Student: Here is a 74-residue minibinder against an MmcQ/YjbR family DNA-binding protein from Microbacteriaceae.

Target: MAVLDDVRALGAELERSYHAYVRGRLKFRVGQMVYVAFSLDEAVMGFAFPKEERAALVAGNPRKFQMPSESELRFNWVHADLAVLKPSEARELVVDAWRMVVPAKLARAYDLAHPTGPH

Starting binder: DEEEIEDLTEKLSFIYMYFMNDISFDNEEDKELVKEAYPLYKKLIELADDDEDILEFLKEVYRKFKDQFERLAA

Here is the predicted structure of the unmutated complex.
Amino acid sequence: MAVLDDVRALGAELERSYHAYVRGRLKFRVGQMVYVAFSLDEAVMGFAFPKEERAALVAGNPRKFQMPSESELRFNWVHADLAVLKPSEARELVVDAWRMVVPAKLARAYDLAHPTGPH
Amino acid sequence: DEEEIEDLTEKLSFIYMYFMNDISFDNEEDKELVKEAYPLYKKLIELADDDEDILEFLKEVYRKFKDQFERLAA
């Protein structure tokens, strides 16, 4: 959909990031590290997110965010329902996940070139 | 086979990413994850053959867990 198209483009444009398809599922990688992965029907976006903050994210908006599968629970990972996300939200989640898998210097360079809102 | 390599690499990458940019091995869960990573690493070394992308990743994994892997190998 429009959200998927926006984040698909972003997943190829972020530095060191590229698309990979694994058994038909689109994934965004830096090296061998998957930081975003889509379900086969592309309704769900999995993304890297700090495990310690995940429960609060899901509790704050359970329509939008869900805990990952049993095998994913111990890792820095969470799911989002793409039908509920706004494009700007999805883009920010993808950039945040990418920041987790690149050197801090690279993430800082991105932030300087793409200032976020206040604070 | 290629599916096995893909699955092992992805699992190892999730363990690698668990420790983000900083590695702290202060708690038992963290120690157990590194212990899980070691056999995955060893199997991938055997299976990767001459795949340069996977071998480069395995070098990064070894560098990150060097002290722990050397203790497990001893």
């Amino acid at each position: 959909m429009a959200v998927l198209d926006d984040v698909r483009a972003l997943g190829a444009e972020l530095e060191r990031s590229y698309h990979a398809y694994v058994r038909g599922r689109l994934k965004f990688r830096v090296g061998q590290m998957v930081y975003v992965a889509f379900s086969l029907d592309e309704a769900v976006m999995g993304f890297a997110f700090p495990k310690e903050e995940r429960a609060a994210l899901v509790a704050g908006n359970p329509r939008k965010f869900q805990m990952p599968s049993e095998s994913e629970l111990r890792f820095n990972w969470v799911h989002a329902d793409l039908a509920v996300l706004k494009p700007s939200e999805a883009r920010e989640l993808v950039v945040d996940a990418w920041r987790m898998v690149v050197p801090a210097k690279l993430a800082r360079a991105y932030d300087l070139a793409h200032p976020t809102g206040p604070h | 086979d290629e599916e096995e390599i893909e699955d092992l690499t992805e699992k190892l990458s999730f363990i690698y990413m668990y420790f983000m940019n900083d590695i702290s091995f202060d708690n038992e869960e963290d120690k157990e994850l590194v212990k899980e990573a070691y056999p995955l690493y060893k199997k991938l070394i055997e299976l990767a053959d001459d795949d340069e992308d996977i071998l480069e990743f395995l070098k990064e994994v070894y560098r990150k867990f060097k002290d722990q892997f050397e203790r497990l190998a001893a």

How does it sit?

Tutor: Every structure and outcome here is computed, and none is measured. The binder's first helix makes most of the contacts. Its E6, D7 and E10 form salt bridges with target R29, R23 and K27, while its F14, I15, Y16 and M17 cover a patch including target M33, F75, W77 and V101. The second helix reaches target K51, R74 and F75, and the third meets target Q32.

Student: The first candidate is K11L+L33M. Binder K11 sits near target R74, and binder L33 rests on target R74 and F75. What happens to the bound state?

Tutor: It is predicted to be greatly stabilised, so this becomes the incumbent, the design to beat. L11 lies against target F75, and binder M33 keeps the leucine's partners. Replacing a repulsion between positive charges with a hydrophobic contact probably helps, though the swaps share the credit.

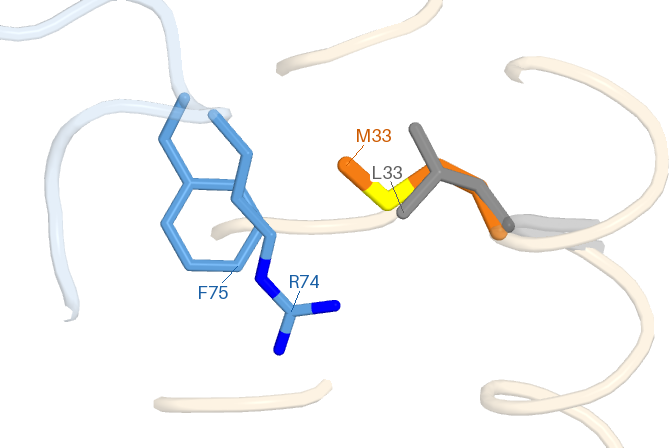
L33M beside target R74 and F75, with the old side chain gray, the new one orange and target residues blue. The close-ups each come from a single predicted structure, whose polar contacts are dashed; only those that persist from model to model count as bonds in the text.

Student: In D7E+E36G, both old residues form salt bridges, D7 with target R23 and E36 with target R74. Stronger or weaker than the incumbent?

Tutor: Much weaker, by prediction. E7 only grazes R23, and G36 has no lasting contact. Losing the bridges is the likely cost, and glycine may also loosen the second helix.

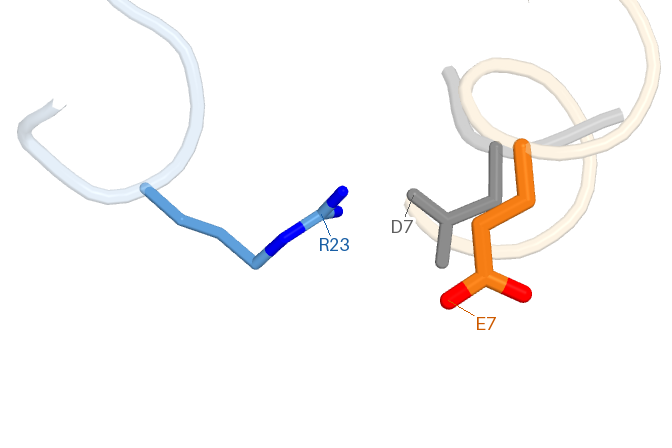
D7E with target R23.

Student: E36Y changes only the glutamate paired with target R74. Does it gain or lose affinity?

Tutor: It loses predicted affinity. Tyrosine hardly reaches R74, while binder Y18 trades a backbone hydrogen bond to target N76 for contact with target K51. A neutral ring seems a poor substitute for a charge partner.

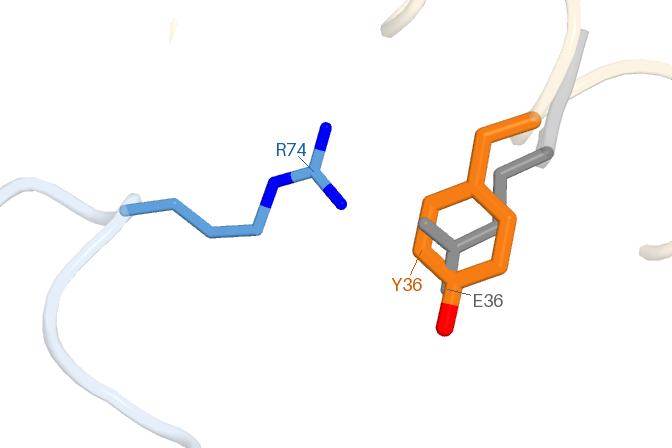
E36Y with target R74.

Student: Next is E6D+M17F in the first helix. E6 pairs with target R29, while M17 touches target A48 and V101 and makes a backbone hydrogen bond to target N76. Is binding predicted to strengthen or weaken?

Tutor: To weaken sharply. F17 keeps V101 and the hydrogen bond, and touches target M33 instead of A48. D6 has no steady partner, so aspartate may be too short, but the bulky ring could also contribute.

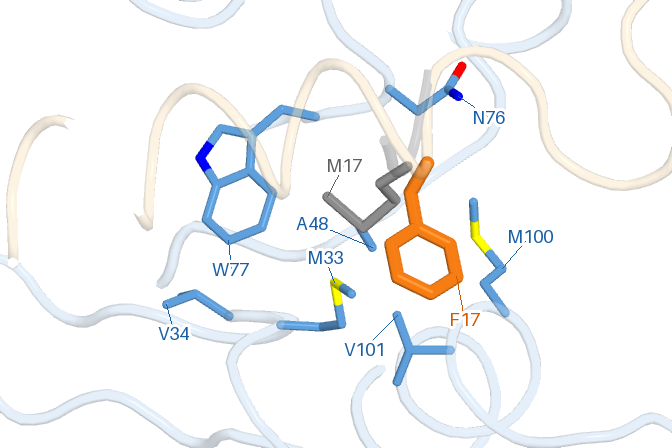
M17F among target M33, V34, A48, N76, W77, M100 and V101.

Student: E60, in the binder's third helix, has no regular contact with the target. Would you expect E60Q to destabilise the complex?

Tutor: No, the complex is likely stabilised, and E60Q joins K11L+L33M in the incumbent. Q60 stays clear of the target too. Binder I54 now meets target Q32, which hints at an indirect effect, but the contacts leave the cause unclear.

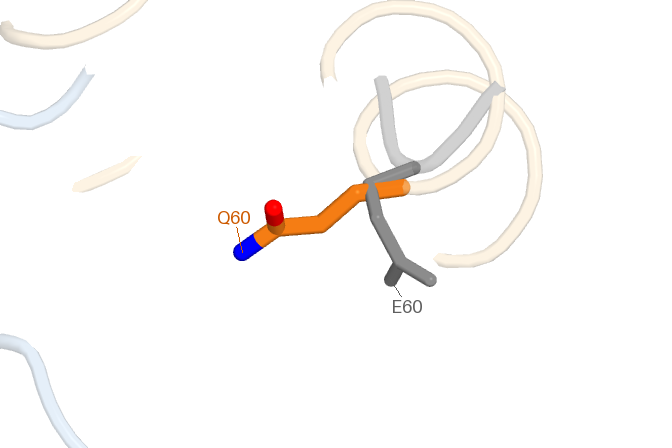
E60Q, with no target residue near enough to draw.

Student: Binder F14 lies against target F75 and W77. Would F14M be worth keeping?

Tutor: No, predicted binding declines. M14 touches both rings still, but a flexible chain probably fits them less well than a flat aromatic face. Nearby, binder S13 gains a hydrogen bond to target Q32's backbone, and binder I54 leaves that residue.

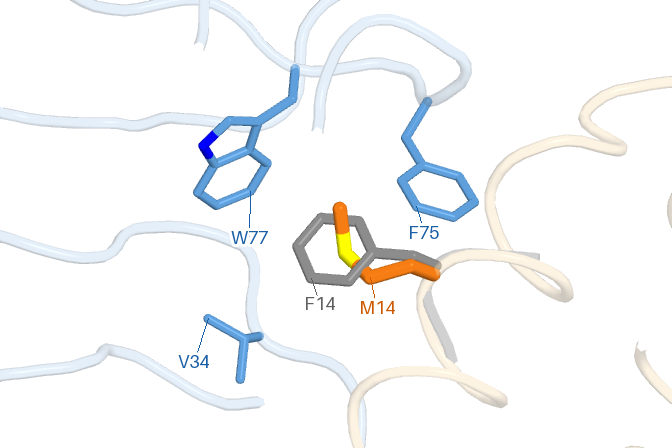
F14M with target V34, F75 and W77.

Student: In the incumbent, E6 touches target V22 as well as pairing with target R29. How does E6L affect the bound state?

Tutor: It is strongly destabilised in the model. Leucine keeps the V22 contact but cannot form the salt bridge, suggesting that packing alone is insufficient here.

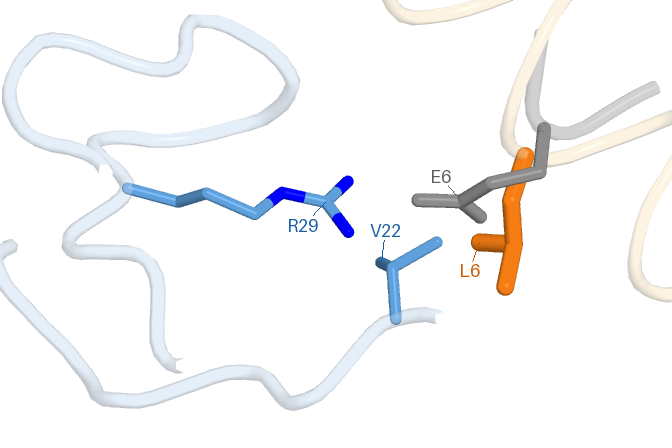
E6L with target V22 and R29.

Student: Y16, in the first helix, rests on target M33. Is Y16L a stronger or weaker binder?

Tutor: Neither, it is predicted to be about on par, and the incumbent stays. L16 also rests on target M33, although binder M17 loses touch with that residue. A hydrophobic side chain seems enough, without the ring or hydroxyl.

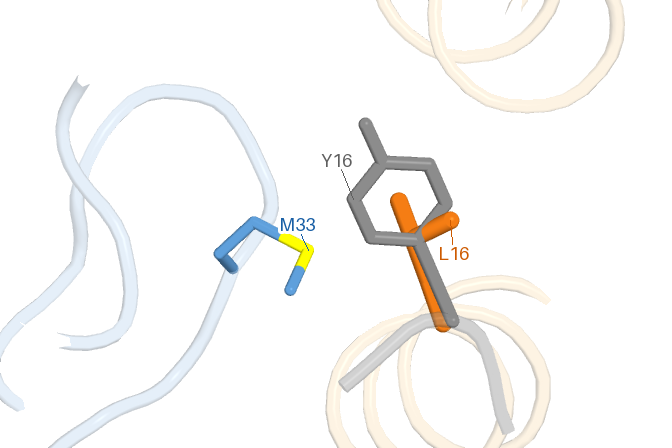
Y16L with target M33.

Student: F57, in the third helix, leans on target Q32. Does F57S gain or lose affinity?

Tutor: It loses a great deal of predicted affinity. The model cannot place this variant reliably, so its contacts are unknown. Small, polar serine may remove support for the interface, the binder's own fold, or both.

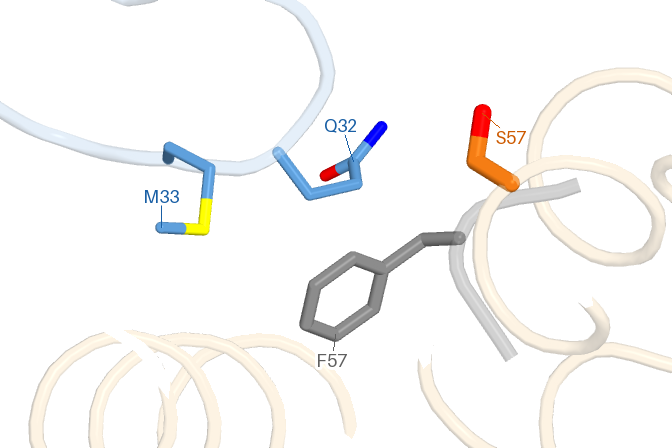
F57S laid onto the incumbent's pose, with target Q32 and M33.

Student: E6K puts lysine where glutamate meets target V22 and R29. Is that predicted to strengthen or weaken binding?

Tutor: To weaken it. K6 holds on to neither partner. Aspartate, leucine and lysine all lose the salt bridge, which suggests a need for both negative charge and reach. The contacts don't explain why reversing the charge costs less than leucine does.

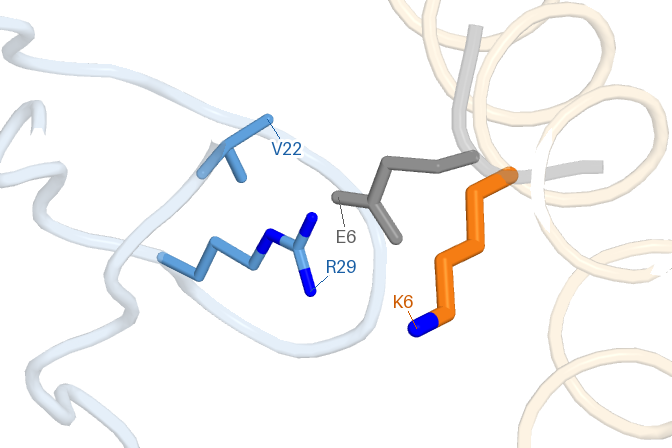
E6K with target V22 and R29.

Student: F57M puts methionine in place of the ring on target Q32. Would you expect it to destabilise the complex?

Tutor: Yes, the complex is likely destabilised, and by a lot. M57 still touches Q32, while binder T9 loses it and binder S13 bonds to its backbone. Taken with serine, this suggests the ring's size and shape matter beyond simply making contact.

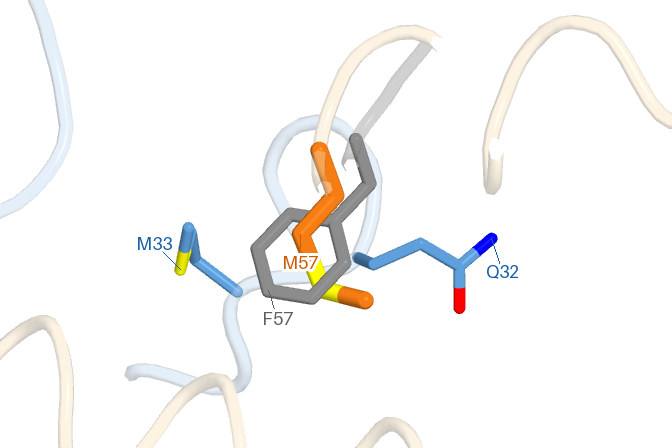
F57M with target Q32 and M33.

Student: Consider F14A+M17I. F14 touches target F75 and W77, and M17 now touches target M33 and V101, with its backbone bond to target N76. Worth keeping?

Tutor: No, modelled binding declines. I17 preserves the methionine's contacts, whereas A14 touches F75 but no longer W77. The missing ring is the likelier cause, consistent with F14M, though the swaps come together.

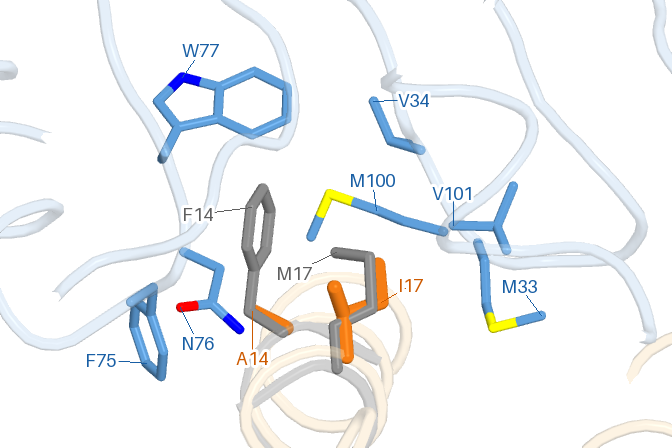
F14A+M17I among target M33, V34, F75, N76, W77, M100 and V101.

Student: M17I+Y18R changes that same methionine and its neighbour, which only brushes target K51, R74 and N76. What is the impact on the bound state?

Tutor: It is essentially unaltered in the prediction, so the incumbent stands. I17 again keeps its partners. R18 forms a salt bridge with target E52 and a hydrogen bond to N76, but also presses against positively charged K51. Those effects may cancel. Binder M20 also shifts from target M100 to V101.

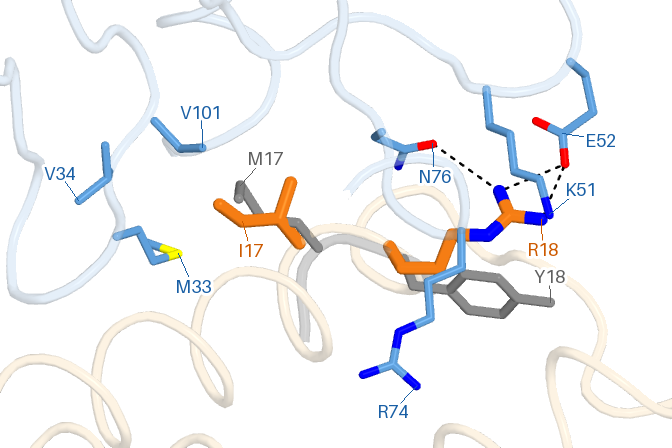
M17I+Y18R among target M33, V34, K51, E52, R74, N76 and V101.

Student: Y18R+N21G changes that lightly engaged tyrosine and a binder loop asparagine with no steady target contact. Stronger or weaker?

Tutor: Neither, predicted binding is about level, and nothing is carried forward. R18 makes the same bonds, again beside target K51, and G21 remains unengaged. In both pairings, arginine's extra contacts bring no net benefit.

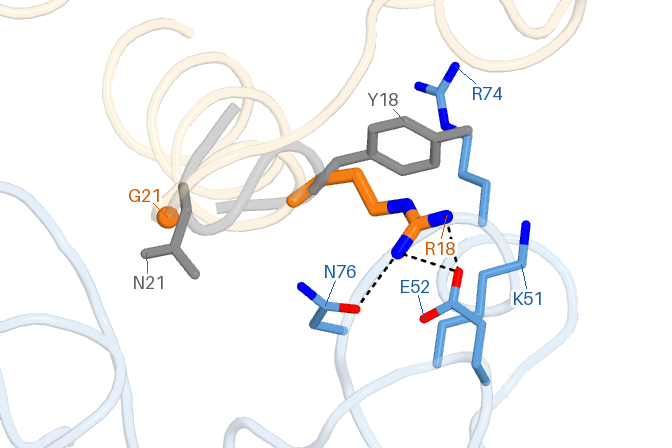
Y18R+N21G with target K51, E52, R74 and N76.

Student: Binder L11 and I15 both lie on target F75. Does L11K+I15L gain or lose affinity?

Tutor: It loses heavily in predicted affinity. L15 keeps the F75 contact, but K11 gives it up and brings positive charge back beside target R74. That probably drives the loss, although I15L is never tried alone.

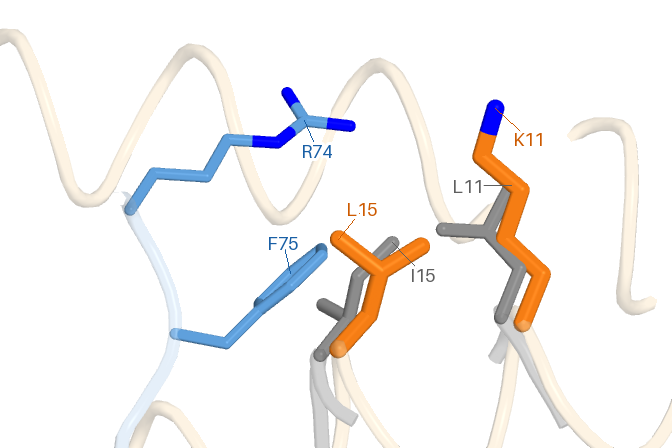
L11K+I15L with target R74 and F75.

Student: L11H changes just the leucine on target F75. Is it predicted to strengthen or weaken binding?

Tutor: To weaken it. H11 leaves F75 and only skims target R74. Histidine is usually mostly uncharged, so this single swap suggests that leucine's hydrophobic packing matters in itself, beyond avoiding repulsion.

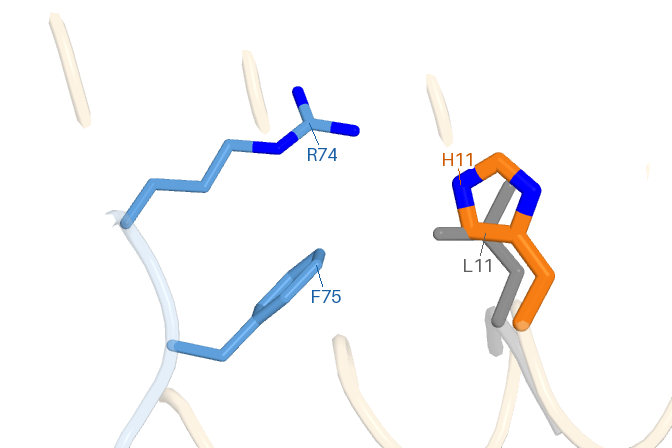
L11H with target R74 and F75.

Student: D30S+R71K changes residues in the second and third helices, neither in steady contact with the target. Would you expect it to destabilise the complex?

Tutor: No, stability likely stays the same, and the incumbent is retained. Neither new residue engages the target, which probably explains the indifference. Binder M20 and I54 lose their contacts with target M100 and Q32 at no evident cost.

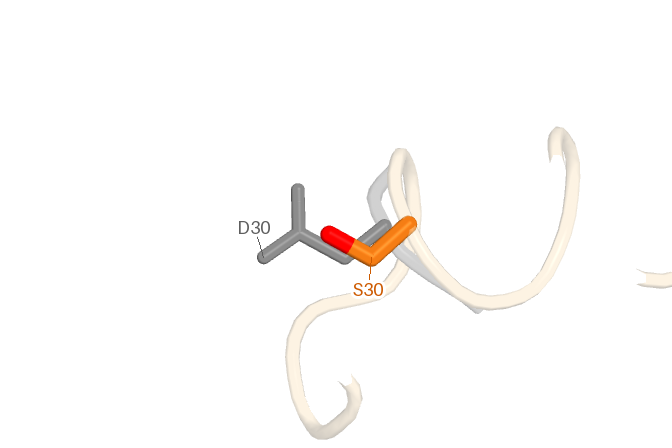
D30S, with no target residue near enough to draw.

Student: Which design comes out best overall?

Tutor: The one carrying K11L+L33M+E60Q. It is predicted to bind far better than the start, with a confidently modelled interface.

Final binder: DEEEIEDLTELLSFIYMYFMNDISFDNEEDKEMVKEAYPLYKKLIELADDDEDILEFLKQVYRKFKDQFERLAA

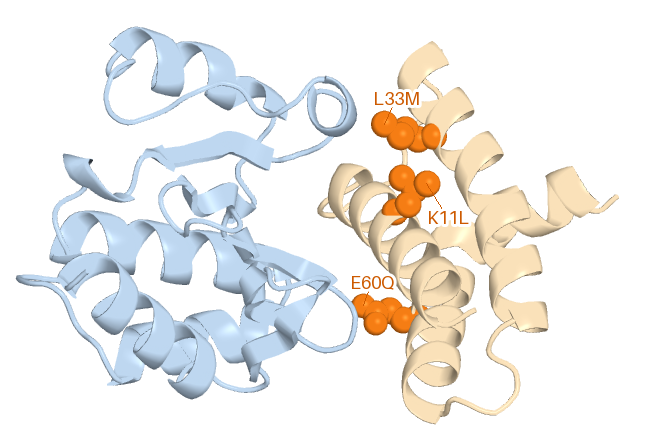
The final complex, with the target pale blue, the binder pale orange and side chains that differ from the start as orange spheres.

Student: What does this target want from a binder?

Tutor: The predictions favor acidic side chains facing its basic residues. The clearest cases are binder E6 against target R29 and binder E36 against target R74. The best design also pairs binder E3 and D7 with target R23, E10 with target K27, and E29 with target K51.

They also favor hydrophobic cover for target F75 and W77, with leucine at binder position 11 and phenylalanine at 14, alongside binder I15 and M33. Binder position 57 prefers phenylalanine beside target Q32. Glutamine is favored over glutamate at 60, for unclear reasons. There seems to be more freedom for leucine at 16, isoleucine at 17 and arginine at 18, though the last two appear only in paired swaps.

Going by the predictions, avoid positive or polar side chains at 11, removing the acids at 6 and 36, and trading the rings at 14 and 57 for smaller or more flexible side chains. Be wary of changing an acid's length too, since even that can cost a salt bridge.